Biochemist: Our target is a RelE/ParE family toxin from an alphaproteobacterial type II toxin-antitoxin system: MQVIFTPRALQHIENLHAYLTDQASELTADRYVGRIVAYCQRLDVFPLRGTRRDDIIPGLRIIGFEHRVNIAFIATAETVLIEGVFYGGQDYEASFREPE

The starting antibody Fv is: VH: EVQLQQSGPELVKPGASVKVSCKASGYTSDYQSFYWVKQNHGESLEWIAYIFEYTGRSFYNQKFQGKATVTLDKSSSTAFMHLNSLTSEDSAVYYCARDYAYHIFWGQGTLVTVSA VL: QAVVTQESALTTSPGETVTLTCRSSTGAITEDNDVNWVQEKPDHLFSGLIGVNNSRAPGVPARFSGSLTGDKAVLTITGAQTEDEAIYFCALVLGNSLVFGGGTKLTVL

Modelled complex:
Amino acid sequence: MQVIFTPRALQHIENLHAYLTDQASELTADRYVGRIVAYCQRLDVFPLRGTRRDDIIPGLRIIGFEHRVNIAFIATAETVLIEGVFYGGQDYEASFREPE
Amino acid sequence: EVQLQQSGPELVKPGASVKVSCKASGYTSDYQSFYWVKQNHGESLEWIAYIFEYTGRSFYNQKFQGKATVTLDKSSSTAFMHLNSLTSEDSAVYYCARDYAYHIFWGQGTLVTVSA
Amino acid sequence: QAVVTQESALTTSPGETVTLTCRSSTGAITEDNDVNWVQEKPDHLFSGLIGVNNSRAPGVPARFSGSLTGDKAVLTITGAQTEDEAIYFCALVLGNSLVFGGGTKLTVL
């Protein structure tokens, strides 16, 4: 099973890195982003974890990482697609701008 | 299981350079970091540098700026540390450590002896 | 420069609970400092014990636990064993540096 990041998810990771660099340090940011990416790569082992949010995007799952980050992903038979990475109090529902 | 195998001991003269290698095997991942540590006289530990695979970035302890250079060969999962202009003060055991997810795995150490 | 301080030595007995501490000169230790605990046994045998978010490394006995208490990081050994006699280092990410404490020599009599 392959793990793929969407362009949006990659942008979220870059934004988080910039935020953490400003709040702490570049080393802290590199360490934290590295752990997020490693965790995402392991979602192929447990692809049905997290809370289903089909109301936002069909097949979407949200899983917490280190109580600070929400990872949004969709798992298919062959692929785990990382849709977004959201830090702390970010409103991930608004970020997807989901029409009901 | 992650295992780190470091290159063998070095006996060199003042002014020489050495390159220490650290090969990761067993379990591998593309999103890792390595760091290097100097152990002085079998007691204190000093961090030398970090290198991150994902960002490609390196961070150095200011004390080792200009002394140490770290690199990573992703294809062989091998980290390298180059120490230049060696003096007797550089004689120590040097360790690599692999920062994998939440845990640190240590190499067996490489003894570097600088002797006139 | 930041200094990370540990007890130089502690003595305990088998079955007792012992607490090792780690303090930073820069202030209170937080989750952003990515505390790590490393065990050094004779002949330079280094093993990671406790990693990020106080995660216990694979194969590390359950008697080892890490926590953040007040301003400091703490390694607790609940029911110490004779094989736990070792030197224990903490390491912190402080700014763009990784800083090791001086190490605590634990003797188990």
């Amino acid at each position: 099973m392959q793990v793929i990041f969407t362009p949006r998810a990659l942008q979220h990771i870059e934004n988080l890195h910039a935020y953490l660099t400003d709040q702490a340090s570049e080393l802290t940011a590199d360490r934290y982003v590295g752990r997020i990416v490693a965790y995402c790569q392991r979602l192929d082992v447990f692809p049905l974890r997290g809370t289903r949010r089909d109301d936002i995007i069909p097949g979407l799952r949200i899983i917490g990482f280190e109580h600070r980050v929400n990872i949004a992903f969709i798992a298919t038979a062959e692929t785990v697609l990382i849709e977004g990475v959201f830090y702390g109090g970010q409103d991930y529902e608004a970020s997807f701008r989901e029409p009901e | 299981e992650v295992q780190l195998q470091q290159s063998g001991p070095e006996l060199v003269k003042p002014g020489a350079s050495v390159k220490v290698s650290c090969k990761a095997s067993g379990y591998t991942s593309d999103y890792q970091s390595f760091y290097w540590v100097k152990q002085n006289h079998g007691e204190s530990l000093e961090w030398i540098a970090y290198i991150f695979e994902y960002t490609g970035r390196s961070f150095y302890n200011q004390k080792f700026q200009g002394k140490a250079t770290v690199t990573l060969d992703k294809s062989s999962s091998t980290a390298f540390m180059h120490l230049n202009s060696l003096t007797s003060e550089d004689s120590a055991v040097y360790y690599c450590a692999r920062d994998y997810a939440y845990h640190i795995f240590w190499g067996q150490g490489t003894l570097v002896t600088v002797s006139a | 420069q930041a200094v990370v301080t540990q007890e130089s030595a502690l003595t305990t007995s088998p079955g007792e609970t012992v607490t090792l501490t780690c303090r930073s000169s820069t202030g209170a230790i937080t989750e952003d400092n990515d505390v790590n605990w490393v065990q050094e046994k004779p002949d330079h045998l280094f093993s990671g014990l406790i990693g990020v978010n106080n995660s216990r490394a694979p194969g590390v006995p359950a008697r080892f636990s890490g926590s953040l208490t007040g301003d400091k990081a703490v390694l607790t050994i609940t029911g110490a064993q004779t094989e736990d006699e070792a030197i224990y280092f903490c390491a912190l990410v402080l700014g763009n540096s990784l800083v090791f404490g001086g190490g605590t020599k634990l003797t188990v009599l």

How does it sit?

Structural biologist: All structures and binding effects here are computed, not measured. Numbering runs sequentially along each chain. The Fv covers a mostly helical face, with heavy-chain aromatics against target L27, D30, V33 and V37. Heavy-chain D99 and light-chain D34 pair with target R31, and that light-chain aspartate also reaches target R35.

Biochemist: Heavy-chain S33, in CDR-H1, has no steady contact. What happens to affinity with S33I?

Structural biologist: Predicted affinity rises. Isoleucine packs on target D30 and R31, probably filling space serine leaves empty, and heavy-chain Y35 now engages target L27 and R31. This becomes the reference.

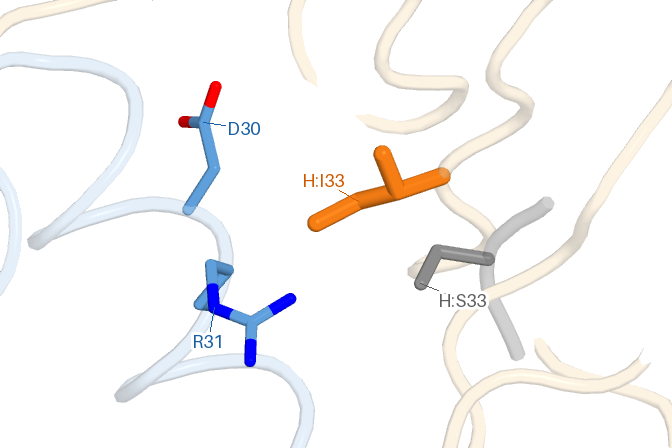
Heavy-chain S33I near target D30 and R31, with the old side chain gray, the new orange and target residues blue. The close-ups each come from a single predicted structure, whose polar contacts are dashed; the text goes by what most predictions agree on, which may be fewer bonds.

Biochemist: That isoleucine and heavy-chain F52, in CDR-H2, both touch target D30. Do I33L and F52G together cost us binding?

Structural biologist: No, predicted binding holds, and the reference stays. Leucine loses target R31 and glycine hardly reaches the target, but new contacts from heavy-chain Q32 and Y54 may compensate.

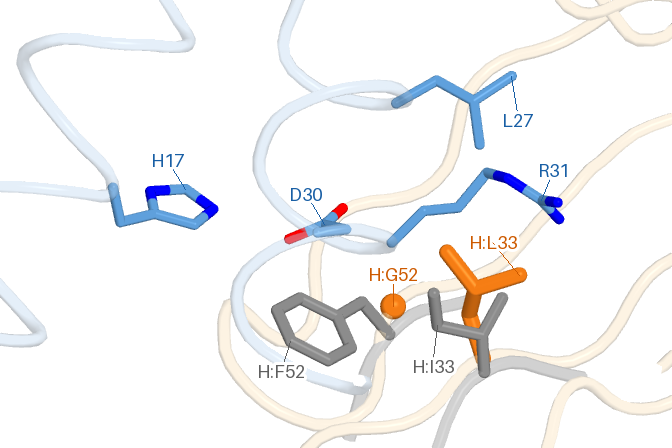
Heavy-chain I33L and F52G with target H17, L27, D30 and R31.

Biochemist: Heavy-chain Y35 touches target L27 and R31, while heavy-chain R57 salt-bridges target E26. Does Y35N with R57Y beat the reference?

Structural biologist: No, predicted affinity is poorer. Asparagine makes no steady contact, and tyrosine packs on E26 without the charge pairing. Either loss could matter.

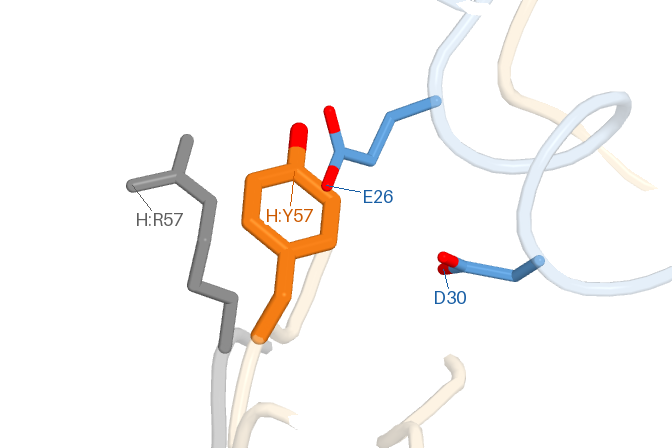
Heavy-chain R57Y beside target E26 and D30.

Biochemist: In the reference, heavy-chain Y54 hydrogen-bonds to target E14, and light-chain D34 bridges target R31 and R35. What do Y54H and D34E do?

Structural biologist: Predicted affinity rises. Histidine keeps the hydrogen bond and adds packing on E14, while glutamate keeps the salt bridges, perhaps with easier reach. Heavy-chain F52 also gains target V33. The credit can't be divided, and both substitutions enter the reference.

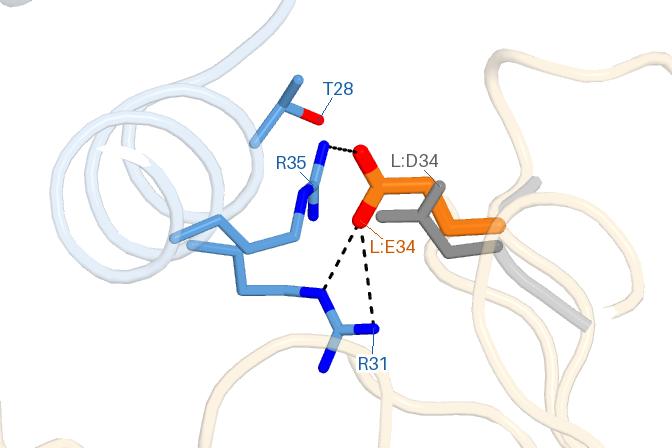
Light-chain D34E with target T28, R31 and R35.

Biochemist: Heavy-chain Y31 rests on target I13, V33 and V37. Is there a cost to Y31V?

Structural biologist: Yes, a large predicted loss. Valine touches target G34 and V37 but seems too short to span the hydrophobic patch. Heavy-chain H54 also lets go of target E14.

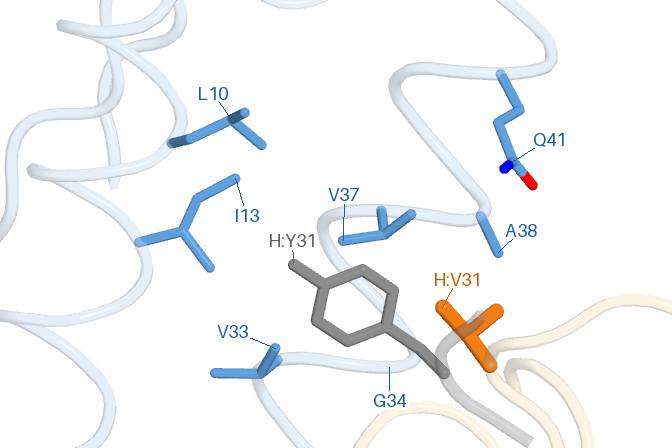
Heavy-chain Y31V amid target I13, V33, G34 and V37.

Biochemist: Light-chain S97 and L98, in CDR-L3, only graze target L27. Does S97N with L98N improve affinity?

Structural biologist: No, it is predicted to be far poorer. The asparagines stay just as peripheral, and heavy-chain H54 loses its packing on target E14. The contacts hardly explain so large a drop.

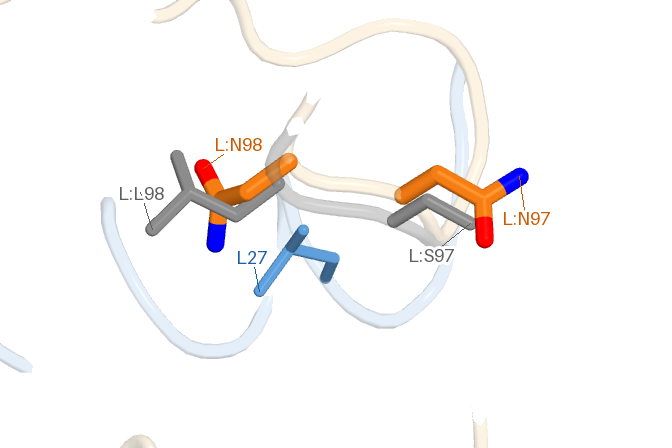
Light-chain S97N and L98N near target L27.

Biochemist: Heavy-chain Y27 packs and hydrogen-bonds with target Q41, and heavy-chain F52 lies on target D30 and V33. What happens with Y27N and F52L?

Structural biologist: Predicted affinity falls sharply. Asparagine loses Q41, leucine trades V33 for target E26, and heavy-chain Y50 and H54 lose hydrogen bonds. Removing both rings may loosen the surrounding fit.

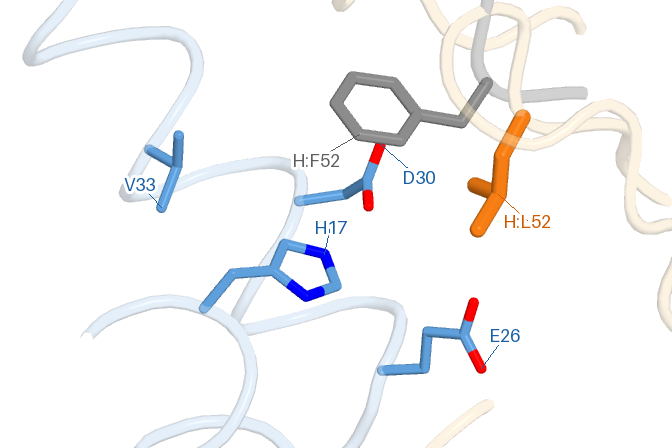
Heavy-chain F52L with target H17, E26, D30 and V33.

Biochemist: Does heavy-chain F52Y alone, at that same D30 and V33 contact, cost anything?

Structural biologist: Yes, predicted binding weakens. Tyrosine keeps target D30 but loses V33, and heavy-chain Y102 releases target E66. The added hydroxyl may fit poorly here.

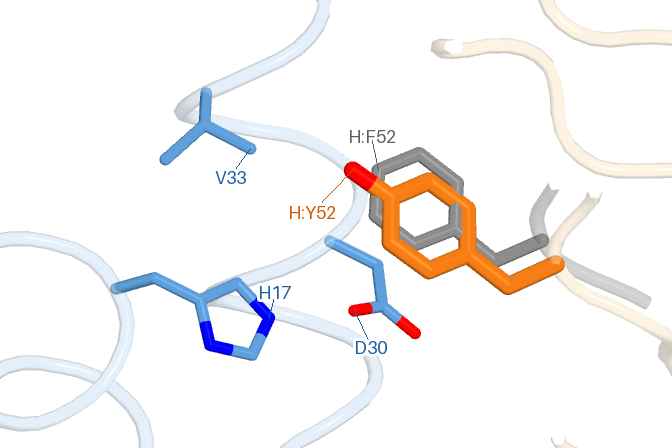
Heavy-chain F52Y with target H17, D30 and V33.

Biochemist: Back to light-chain S97, at the fringe of target L27. Does S97D outdo the reference?

Structural biologist: No, computed affinity is far poorer. Aspartate still only brushes L27, yet heavy-chain I33 loses target D30 and R31 as the contacts rearrange. The effect looks indirect, perhaps through loop shape.

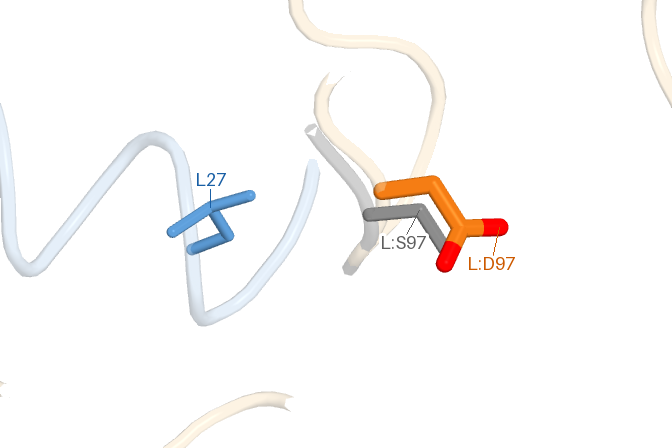
Light-chain S97D near target L27.

Biochemist: Heavy-chain Y31 covers the hydrophobic patch, and heavy-chain F59 packs on target E26. How does affinity respond to Y31W with F59Y?

Structural biologist: It falls steeply in the prediction. Tryptophan keeps target I13, V33 and V37, and tyrosine adds a hydrogen bond to E26, but heavy-chain H54 loses target E14. The bulkier ring might displace it, though this round can't isolate that.

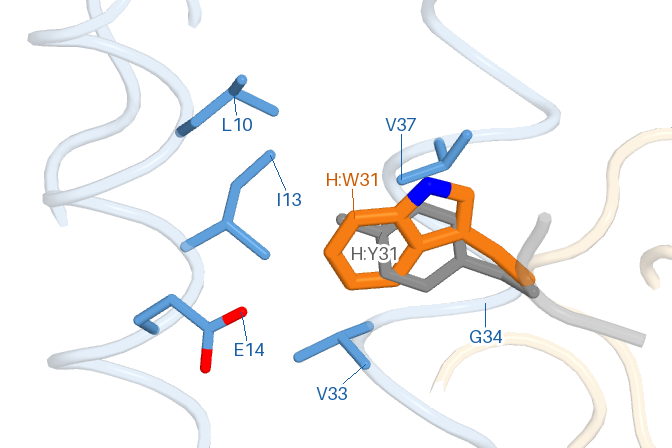
Heavy-chain Y31W with target I13, E14, V33 and V37.

Biochemist: Light-chain E34 pairs with target R31 and R35, while light-chain S97 skims target L27. Do E34N and S97A cost binding?

Structural biologist: Yes, the predicted loss is severe, with no reliable pose to inspect. Removing the charge facing those arginines is a plausible cause, but the serine changes too.

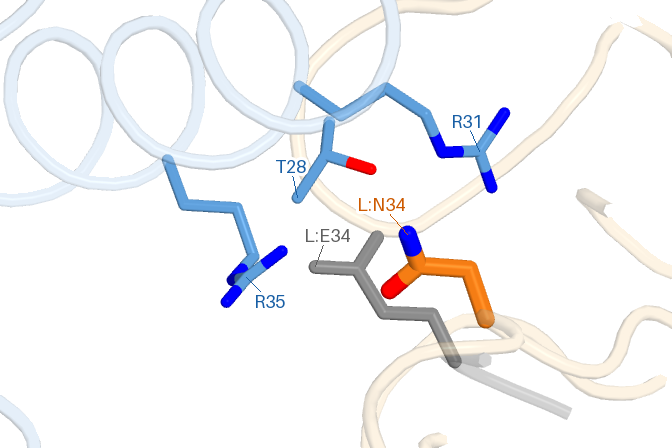
Light-chain E34N with target T28, R31 and R35.

Biochemist: Heavy-chain A101, in CDR-H3, scarcely reaches target R35 and A38. Does A101I give better affinity?

Structural biologist: No, predicted affinity is about equal, so the reference keeps alanine. Isoleucine packs on target A38 and R42, so there seems to be room but little to gain.

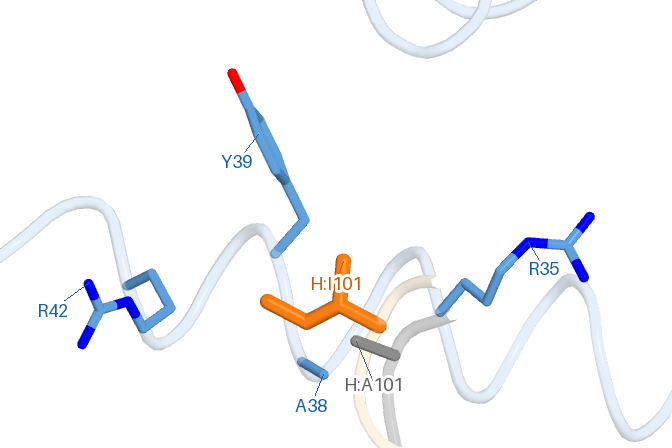
Heavy-chain A101I with target R35, A38, Y39 and R42.

Biochemist: Light-chain N96 hydrogen-bonds to the backbone of target E26 and L27, and light-chain E34 holds the arginines. What follows from E34D with N96K?

Structural biologist: Predicted affinity drops heavily, and no trustworthy pose emerges. Earlier designs accommodate the aspartate, so I suspect lysine, which removes the amide and adds positive charge near an arginine-rich surface.

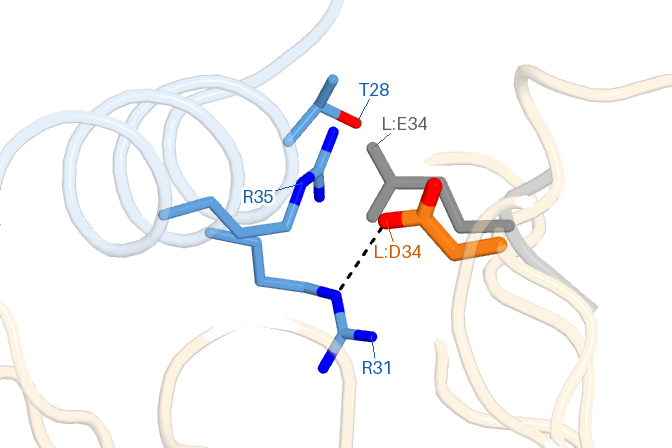
Light-chain E34D with target T28, R31 and R35.

Biochemist: Heavy-chain Y50 packs on target L27 and hydrogen-bonds to its backbone and to target D30. Light-chain V93 packs on target L27 and R31. Do we pay for Y50H with V93K?

Structural biologist: Yes, predicted binding is weaker. Histidine makes no steady contact. Lysine keeps L27 and hydrogen-bonds to target T28 but leaves R31, possibly through charge repulsion. Either substitution could be responsible.

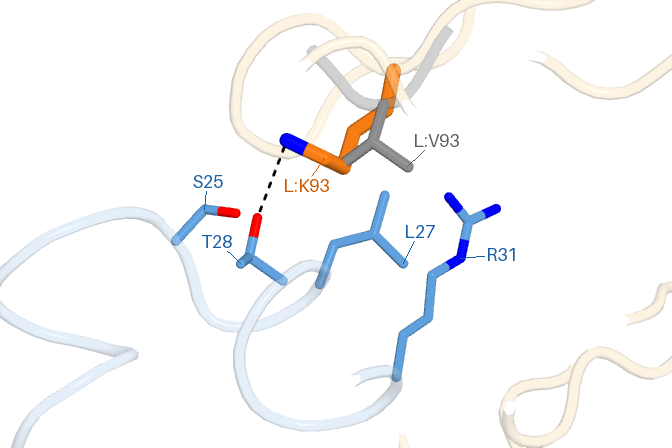
Light-chain V93K with target S25, L27, T28 and R31.

Biochemist: Heavy-chain T55 makes only glancing contact with target H17 and E26. Is T55N better than the reference?

Structural biologist: No, predicted affinity is much poorer. Asparagine hydrogen-bonds to target D30, but the pose shifts, and heavy-chain I33 and Y31 lose packing. The new bond apparently comes at the expense of the wider fit.

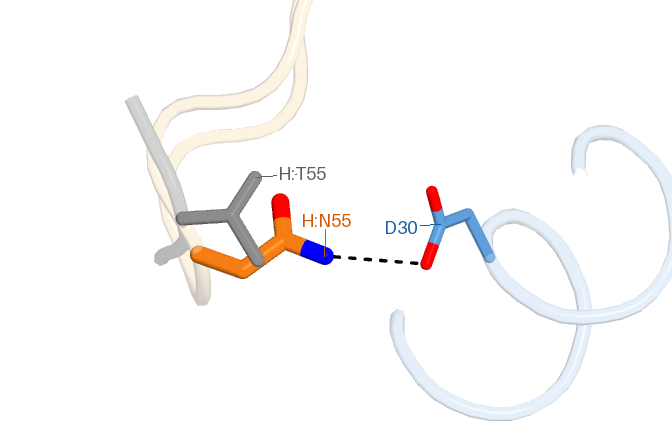
Heavy-chain T55N near target D30, with the old binder laid onto the new pose.

Biochemist: Heavy-chain D99 salt-bridges target R31, and heavy-chain Y31 sits on target I13, V33 and V37. What happens with Y31M and D99R?

Structural biologist: Predicted affinity falls a long way, leaving no dependable pose. Arginine facing target R31 would turn attraction into repulsion, though losing the tyrosine ring may also contribute.

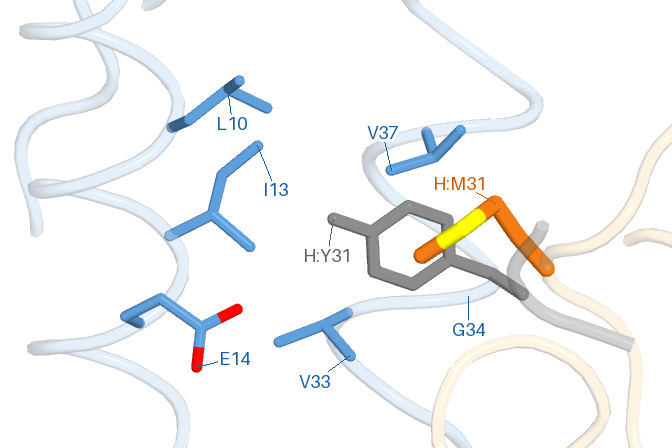
Heavy-chain Y31M, laid onto the earlier design's pose, with target I13, V33 and V37.

Biochemist: Which design comes out best?

Structural biologist: The one carrying heavy-chain S33I and Y54H with light-chain D34E. It has a confidently modelled interface and is predicted to bind far better than the start: VH: EVQLQQSGPELVKPGASVKVSCKASGYTSDYQIFYWVKQNHGESLEWIAYIFEHTGRSFYNQKFQGKATVTLDKSSSTAFMHLNSLTSEDSAVYYCARDYAYHIFWGQGTLVTVSA VL: QAVVTQESALTTSPGETVTLTCRSSTGAITEDNEVNWVQEKPDHLFSGLIGVNNSRAPGVPARFSGSLTGDKAVLTITGAQTEDEAIYFCALVLGNSLVFGGGTKLTVL

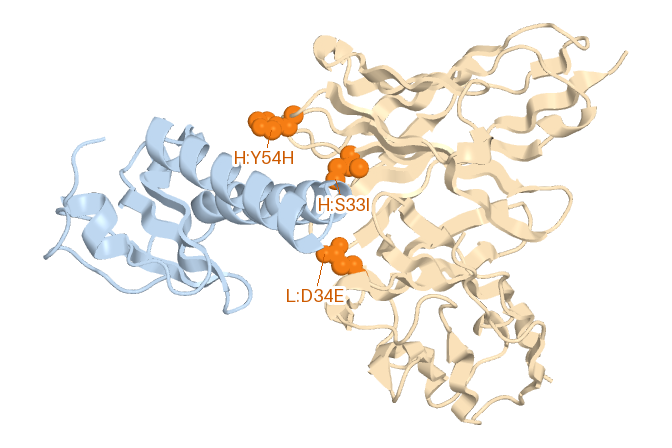
The final complex, target pale blue and binder pale orange, with side chains that differ from the start as orange spheres.

Biochemist: So what does this target want?

Structural biologist: The predictions favor acids facing target R31 and R35, supplied by heavy-chain D99 and light-chain E34, and heavy-chain R57 opposite target E26. They favor hydrophobic packing from heavy-chain I33 on target D30 and R31, and tyrosine at heavy-chain 31 over target I13, V33 and V37. Heavy-chain Y35 and Y50 and light-chain V93 surround target L27, with light-chain N96 bonding to its backbone. At the edges, heavy-chain H54, Y27 and Y102 hydrogen-bond to target E14, Q41 and E66, respectively.

They argue against positive charge near the target's arginines and against resizing heavy-chain Y31, though much of that evidence comes from paired substitutions. Heavy-chain 52 prefers phenylalanine to tyrosine, yet tolerates glycine alongside I33L. Light-chain S97 and heavy-chain T55 are best left alone despite their slight contact, and an added hydrogen bond is a poor trade if it disturbs the existing packing.